# Tuning a minibinder against a LysR family regulator

The target is a LysR family transcriptional regulator from an unclassified Pseudomonas.

Target sequence: MSQGPAATTLPPRSFGALKISSRQITLLNALGEFGNLRRAATAMHTTQPAASLLLQQLEERLGVRLFERLPRGMQPTLYGEVMIRYAQGALHEFEQAQAQIAELERGAMGRAPSAA

Starting binder: MSEEERRRRKMRDVRELRRFLPRVYRLIFLESDGDDDGGASAEAVRLFRGIASAAREVMARILQ

Folding the sequences together gives this model.
């Protein structure tokens, strides 16, 4: 037992339950697509230092590295692959909901819906 | 890279993924202060379910 603090009380309340922000979901999707922190930052309309901080915060909360820096760019680790797939699913759910709302709005604008 | 080394890498990856999910579970459900009196929130359950589903997909890829 080489840990100093007890595992059950390590994070303060400000670090309570894990949450993954919409910006972190966007970052994960961009890193998965581009494999490059600069391009990911550009795609999400932020700076590279801000994108790096978002990633660092997530990695610190999870206690694992999600990406490795290589000469050609960033490569996801095994944990990074999991988180990228999670973020893709979350984005797809959001896009699905928006499409469904658009369909409801279109139907409400005078198109006769199918009668049940 | 030999077939034996490939198999060992797969087994290592499987072990790491199996350890990751309990860690995520603890981070979502067991490290809440003051806000977990009502049990798991719907948001917390969705987060864990999403990460667990993604981990299963990665596991399936490794084992194919």
């Amino acid at each position: 037992m080489s840990q100093g603090p007890a595992a059950t009380t390590l994070p303060p309340r400000s670090f309570g339950a894990l949450k993954i922000s919409s910006r972190q979901i966007t970052l994960l999707n961009a890193l998965g697509e581009f494999g490059n922190l600069r391009r990911a930052a550009t795609a999400m309309h932020t700076t590279q230092p801000a994108a790096s901080l978002l990633l660092q915060q997530l990695e610190e909360r999870l206690g694992v590295r999600l990406f490795e820096r290589l000469p050609r760019g960033m490569q996801p680790t095994l944990y990074g692959e999991v988180m990228i797939r999670y973020a893709q699913g979350a984005l797809h759910e959001f896009e699905q909901a928006q499409a469904q709302i658009a369909e409801l709005e279109r139907g409400a604008m005078g198109r006769a819906p199918s009668a049940a | 890279m030999s077939e034996e080394e490939r198999r060992r890498r797969k087994m290592r990856d499987v072990r790491e993924l199996r350890r990751f999910l309990p860690r995520v579970y603890r981070l979502i459900f067991l490290e809440s202060d003051g806000d977990d009196d009502g049990g798991a929130s719907a948001e917390a359950v969705r987060l864990f379910r999403g990460i667990a589903s993604a981990a299963r997909e990665v596991m399936a890829r490794i084992l194919q």

All structures and binding effects here are computed predictions, not experimental measurements.

## Round 1

Q: What does changing the binder's Arg23 to Lys and Ile62 to Arg do to binding?

A: It impairs predicted binding, so the starting design remains the current lead. In helix 1, Arg23 grazes the target's Leu62, Gly63 and Val64, while Lys hydrogen-bonds to the Gly63 backbone. In helix 2, the binder's Ile62 brushes the target's Leu78, while Arg forms a salt bridge with its Glu81. Both new contacts look attractive, and they don't explain the decline.

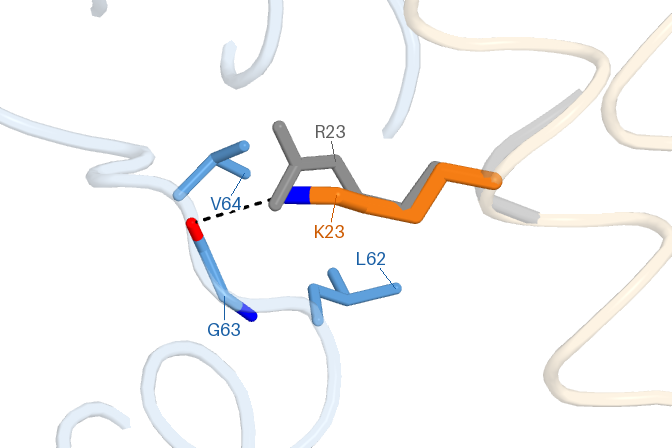
Arg23 to Lys beside the target's Leu62, Gly63 and Val64, with the old side chain in gray, the new in orange and target residues in blue. In every panel, a dashed line is a polar contact in that particular model; a bond that most other predictions lack is treated as absent in the text.

## Round 2

Q: Is there any binding benefit from Phe20 to Ala with Glu57 to Arg?

A: None. The pair is a large predicted liability, and the binder can't be placed reliably. Phe20 in helix 1 rests against the target's Tyr79, Val82 and Met83, and Glu57 in helix 2 forms a salt bridge with its Arg85. Ala removes a hydrophobic ring and Arg brings like charges together, so either could be responsible.

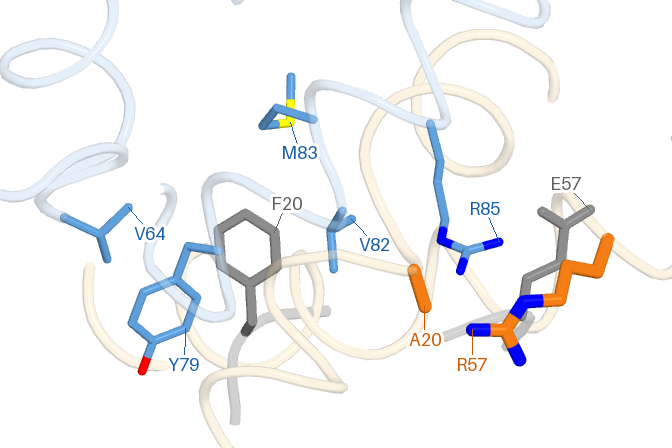
Phe20 to Ala and Glu57 to Arg, overlaid on the earlier pose, with the target's Val64, Tyr79, Val82, Met83 and Arg85.

## Round 3

Q: What verdict would you give Val24 to Glu with Glu31 to Asp?

A: Unfavourable. Predicted binding drops sharply, with no dependable pose. Both positions are in helix 1, where Val24 has no consistent hold on the target and Glu31 only skims its Gly16 and Ala17. Such sparse contacts explain little, though a charge replacing Val might disturb the binder's own fold.

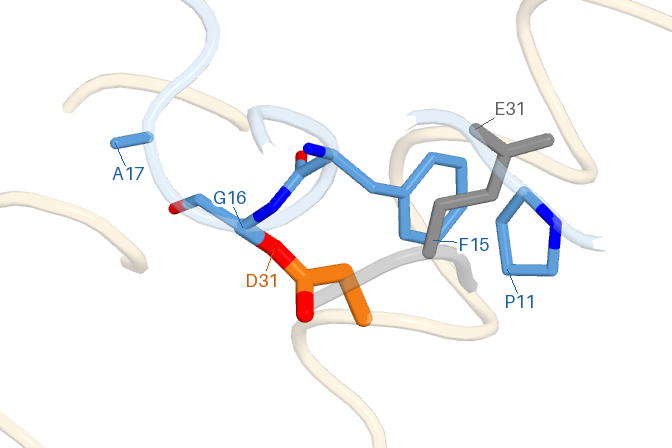
Glu31 to Asp near the target's Pro11, Phe15, Gly16 and Ala17.

## Round 4

Q: Which direction does binding move with Asp33 to Gln?

A: Nowhere. The prediction stays about flat, and Asp stays in the current lead. This binder loop residue has no lasting contact with the target, while the longer, neutral Gln just reaches the target's Arg13 and Gly16. That touch is probably too light to matter.

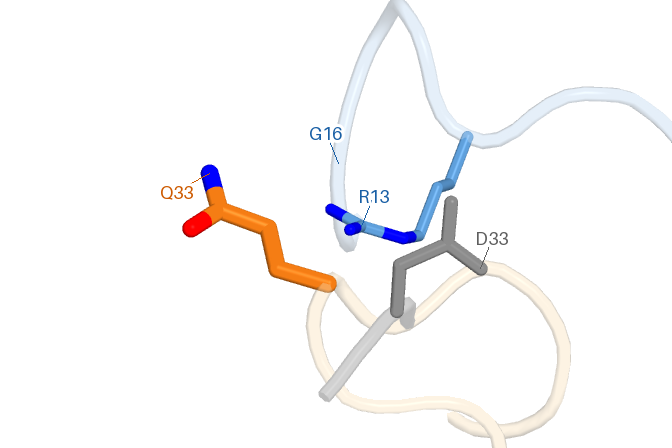
Asp33 to Gln by the target's Arg13 and Gly16, with the old binder overlaid on the new pose.

## Round 5

Q: How does Glu16 to Pro affect binding?

A: It severely impairs predicted binding, leaving the binder's placement uncertain. Glu16 lies in helix 1 against the target's Tyr79. Proline lacks the backbone NH that a helix needs for hydrogen bonding, so it probably distorts the helix right at the interface.

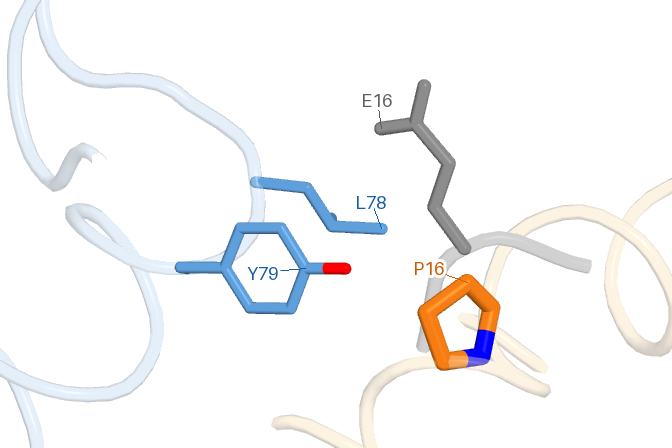
Glu16 to Pro beside the target's Leu78 and Tyr79.

## Round 6

Q: Does binding gain anything from Leu17 to Met with Ile28 to Phe?

A: No, the predicted loss is large, and no trustworthy pose emerges. These helix 1 residues meet different target leucines: Leu17 sits against Leu78, and Ile28 against Leu18. The replacements are still hydrophobic, so shape may be the problem, but we can't tell at which position.

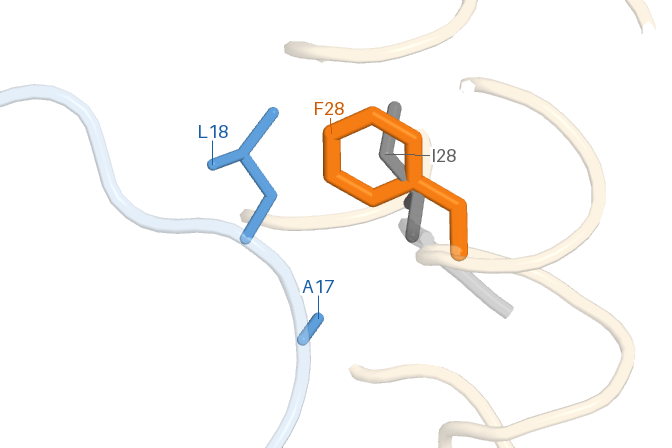
Ile28 to Phe next to the target's Ala17 and Leu18.

## Round 7

Q: What is the verdict on Asp13 to Trp with Val58 to Ala?

A: Strongly unfavourable in the prediction, which no longer settles on a binding arrangement. Asp13 in helix 1 leans on the target's Leu78, and Val58 in helix 2 covers its Glu81 and Val82. Trp could crowd the first site, Ala could leave a gap at the second, or both.

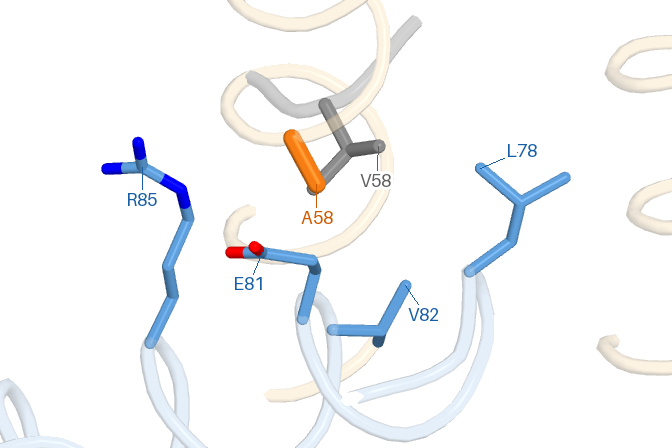
Val58 to Ala facing the target's Leu78, Glu81, Val82 and Arg85.

## Round 8

Q: Which way does binding go with Glu31 to Val and Leu47 to Lys?

A: Steeply downward, by prediction. Val31 keeps Glu's faint contact with the target's Gly16 and Ala17. In helix 2, Leu47 nestles among the target's Leu18, Ile20 and Tyr86, whereas Lys trades that packing for a hydrogen bond to the Leu18 backbone. The binder's Leu27 also loses its packing with Leu18, though Phe20 picks up the target's Leu62. A charge in a greasy patch is a plausible cause, but Val31 may contribute too.

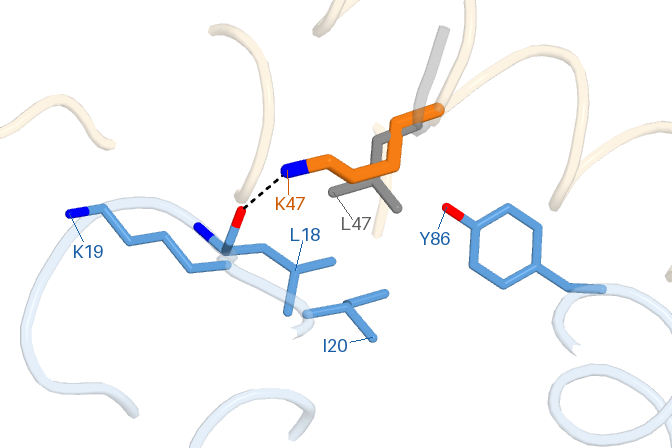
Leu47 to Lys among the target's Leu18, Lys19, Ile20 and Tyr86.

## Round 9

Q: What does Glu31 to Phe do to binding?

A: It greatly weakens predicted binding. Phe loses Glu's light touch on the target's Gly16 and Ala17, and the binder moves. Its Leu27 gives up both packing and a backbone hydrogen bond with the target's Leu18, and Phe20 leaves the target's Val82. Binder residues Arg23 and Leu27 now meet the target's Thr9 and Leu10, respectively. Glu31 seems to help maintain the pose, though its own contacts don't show how.

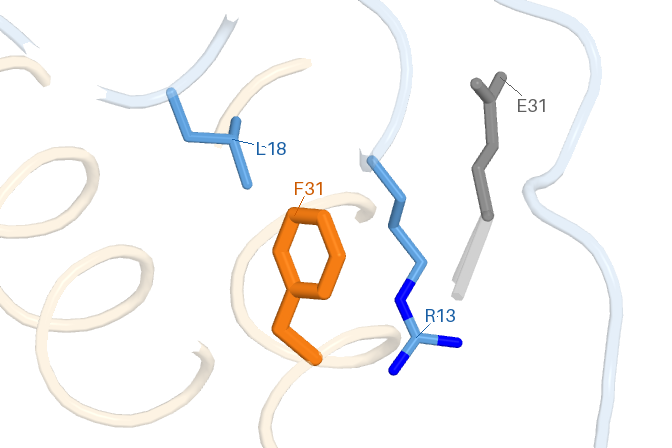
Glu31 to Phe with the target's Arg13 and Leu18, the old binder overlaid on the new pose.

## Round 10

Q: Any binding benefit from Ile51 to Thr?

A: None. It's a major predicted liability. Ile51 in helix 2 presses against the target's Met83 and Tyr86, while Thr only grazes those two and Val82. Smaller and more polar, Thr probably underfills this hydrophobic site.

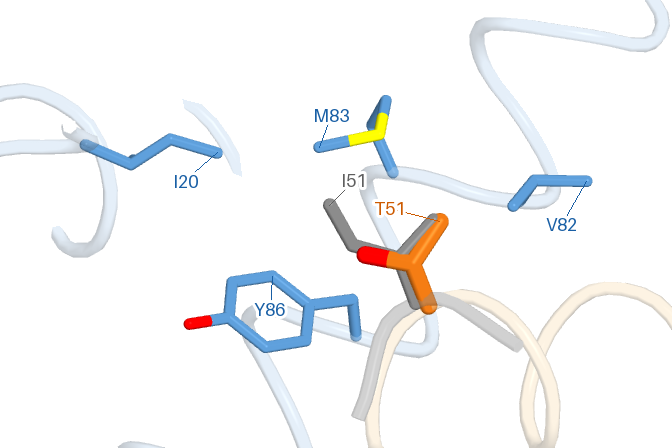
Ile51 to Thr facing the target's Ile20, Val82, Met83 and Tyr86.

## Round 11

Q: What verdict would you give Glu16 to Ala with Ala44 to Arg?

A: Favourable. Predicted binding goes up, and this design becomes the current lead. Ala16 swaps Glu's packing against the target's Tyr79 for a light touch on Leu78 and Tyr79, and unlike Pro it suits a helix. In helix 2, Ala44 has no regular partner, but the longer Arg reaches the target's Ala17. Either mutation could supply the gain, and both carry forward.

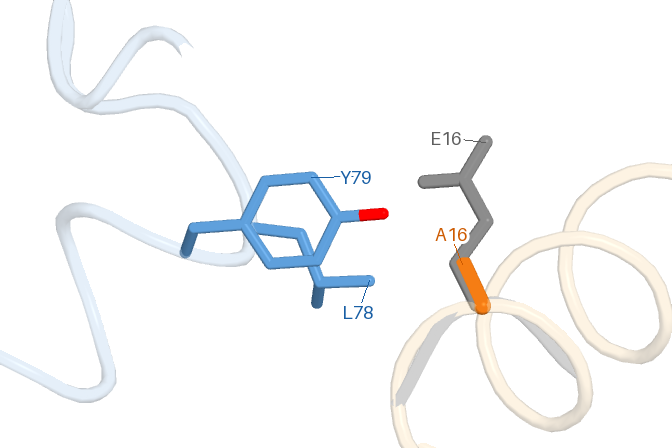
Glu16 to Ala beside the target's Leu78 and Tyr79.

## Round 12

Q: Which direction does binding move with Arg56 to Glu?

A: Upward in the prediction, so Glu56 joins the current lead. Neither side chain at this helix 2 position keeps contact with the target. Elsewhere, the binder's Leu17 adds packing with the target's Tyr79 and Val82, and Arg23 hydrogen-bonds to the target's Gly63 backbone. The effect looks indirect: the charge reversal may help the arginine-rich binder settle into place.

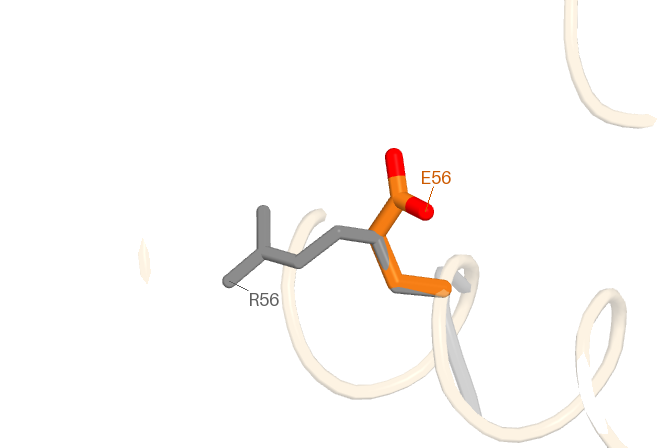
Arg56 to Glu, with no target residue near enough to draw.

## Round 13

Q: What does changing the binder's Arg61 to Lys do to binding?

A: It badly impairs predicted binding. Arg61 in helix 2 forms a salt bridge with the target's Glu81. The shorter Lys loses it, yet stays near the like-charged Arg85. The binder also slips: Leu17 leaves the target's Tyr79 and Val82, Phe20 leaves Val64, and Leu27 finds Phe15. The lost bridge may contribute, though it needn't be the whole explanation.

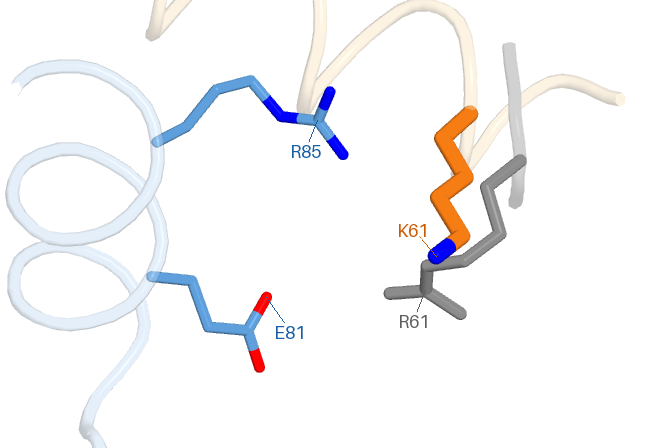
Arg61 to Lys near the target's Glu81 and Arg85.

## Round 14

Q: Is there a binding benefit from Leu27 to Met together with Arg61 to Lys?

A: No real benefit or harm is predicted, so neither is kept. Met27 in helix 1 preserves Leu's packing with the target's Leu18 and Leu62, along with the backbone hydrogen bond to Leu18. Lys61 again lacks the salt bridge, and Arg23 switches its hydrogen bond from the target's Gly63 backbone to that of Leu62. Comparison with round 13 suggests that Met offsets the cost of Lys, though the contacts don't reveal why. The bridge to Glu81 is apparently not indispensable.

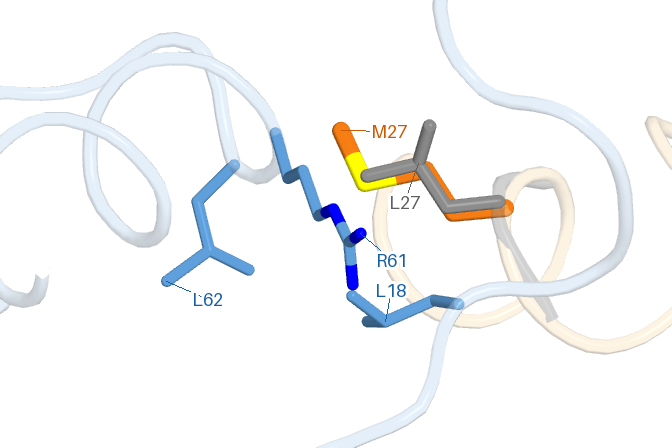
Leu27 to Met with the target's Leu18, Arg61 and Leu62.

## Round 15

Q: How would you judge Leu17 to Trp?

A: Unfavourable, with a large fall in predicted binding. In the current lead, Leu17 fits against the target's Leu78, Tyr79 and Val82, but Trp holds only Leu78. The binder's Phe20 gains packing with the target's Leu62, and Arg23 bonds to that residue's backbone, without making up the loss. The big, rigid ring probably can't sit where Leu does.

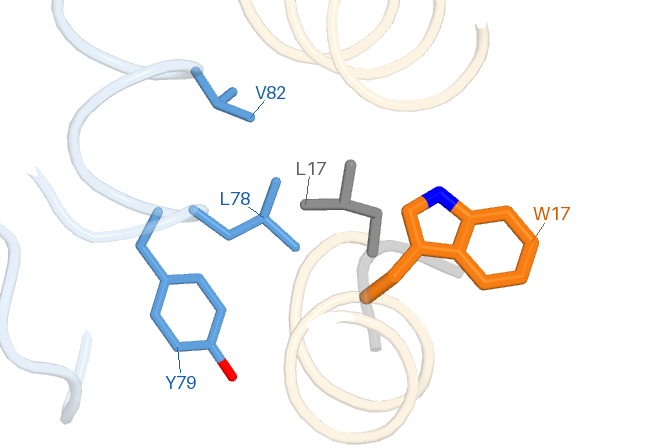
Leu17 to Trp against the target's Leu78, Tyr79 and Val82.

## Round 16

Q: Where does binding go with Arg44 to Lys?

A: Predicted binding stays roughly level, and Arg is retained. By now Arg44 only brushes the target's Ala17, and Lys does the same. Both are long and positively charged, and so loose a contact seems not to distinguish them.

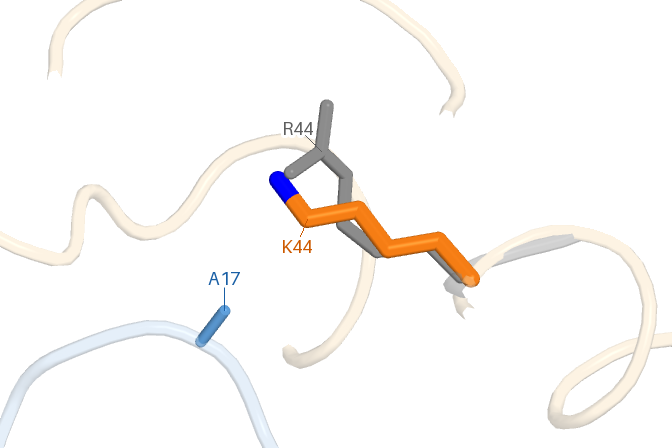
Arg44 to Lys near the target's Ala17.

## Round 17

Q: What effect does Phe20 to Tyr have on binding?

A: It leaves predicted binding essentially unchanged, so Phe stays. Both rings lie against the target's Val64 and Tyr79, and Tyr adds a hydrogen bond to the target's Leu62 backbone. The shared ring probably does the work, while the new bond may only repay the cost of taking a hydroxyl out of water.

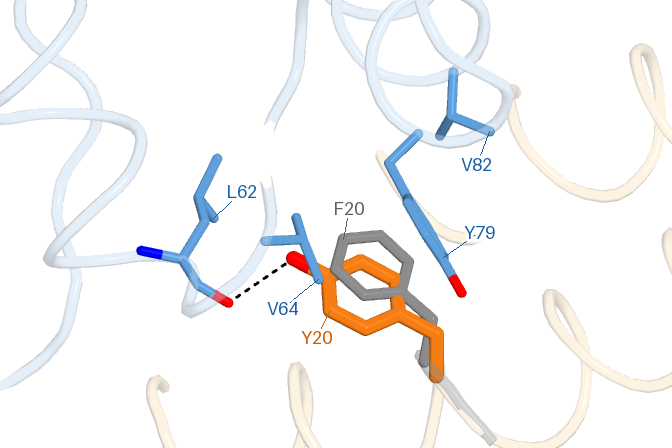
Phe20 to Tyr among the target's Leu62, Val64, Tyr79 and Val82.

## Round 18

Q: Any binding benefit from Ser32 to Gln?

A: None. It's a predicted liability. Ser32, in the binder's loop, tucks against the target's Ala17, and Gln loses that contact. The binder repositions, with Leu27 reaching the target's Phe15 while Leu17 lets go of Tyr79 and Val82, and Phe20 of Val64. This close approach may need a small side chain.

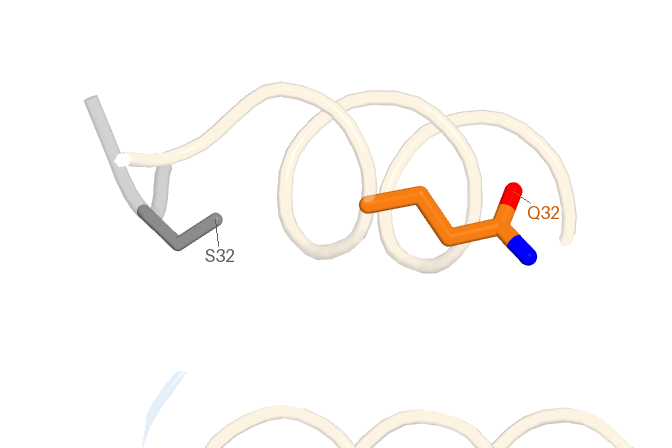
Ser32 to Gln, with the old binder overlaid on the new pose and no target residue near enough to draw.

## Round 19

Q: What verdict would you give Leu17 to Phe?

A: Unfavourable. Predicted binding goes down, though less than with Trp. Phe keeps Leu's contacts with the target's Leu78 and Val82 but loses Tyr79. The binder's Ile62 gains packing with Leu78, while Arg23 loses its bond to the target's Gly63 backbone. The site appears to fit worse as the side chain grows bulkier.

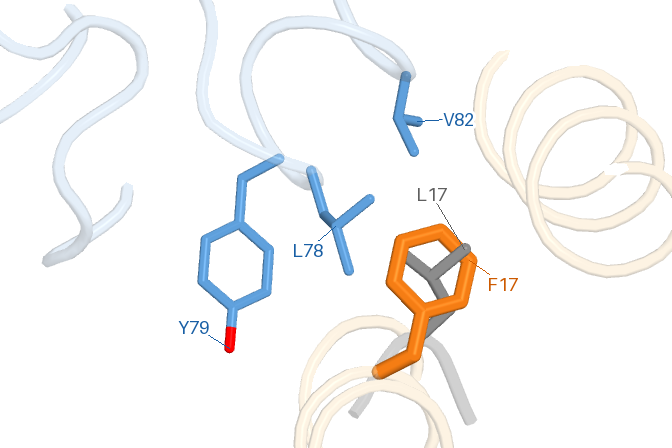
Leu17 to Phe against the target's Leu78, Tyr79 and Val82.

## What this target wants

The best design comes from round 12 and carries Glu16 to Ala, Ala44 to Arg and Arg56 to Glu. It is predicted to bind better than the start, with a confidently modelled interface.

Final binder: MSEEERRRRKMRDVRALRRFLPRVYRLIFLESDGDDDGGASAERVRLFRGIASAAEEVMARILQ

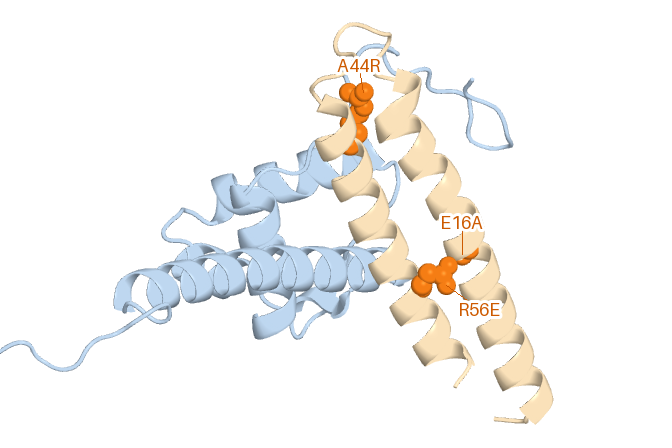
The whole final complex, with the target in pale blue, the binder in pale orange and the mutated side chains as orange spheres.

The predictions favour well-fitted hydrophobic side chains against the target's helical stretch from Leu78 to Tyr86. On the binder, that means Leu at 17, a Phe or Tyr ring at 20 and Ile at 51, with Ala54, Ala55 and Val58 around the target's Val82. A second patch centres on the target's Leu18, held by the binder's Leu27, Ile28 and Leu47 and a backbone hydrogen bond from position 27. Nearby, the small Ser32 and Glu31 are worth keeping.

The favoured design also pairs the binder's Glu57 with the target's Arg85, and the binder's Arg61 with the target's Glu81. Lys at 61 holds up only alongside Met27. Glu is preferred over Arg at 56 despite making no steady contact, and Arg or Lys serves at 44.

The predictions argue against Pro at 16, Phe or Trp at 17, Phe at 31, Gln at 32 and Thr at 51. Shrinking 20 or 58, enlarging 28, charging 47 and reversing the charge at 57 are suspect too, though each is tested only in a pair. Throughout, an added hydrogen bond or salt bridge is no guarantee of better predicted binding.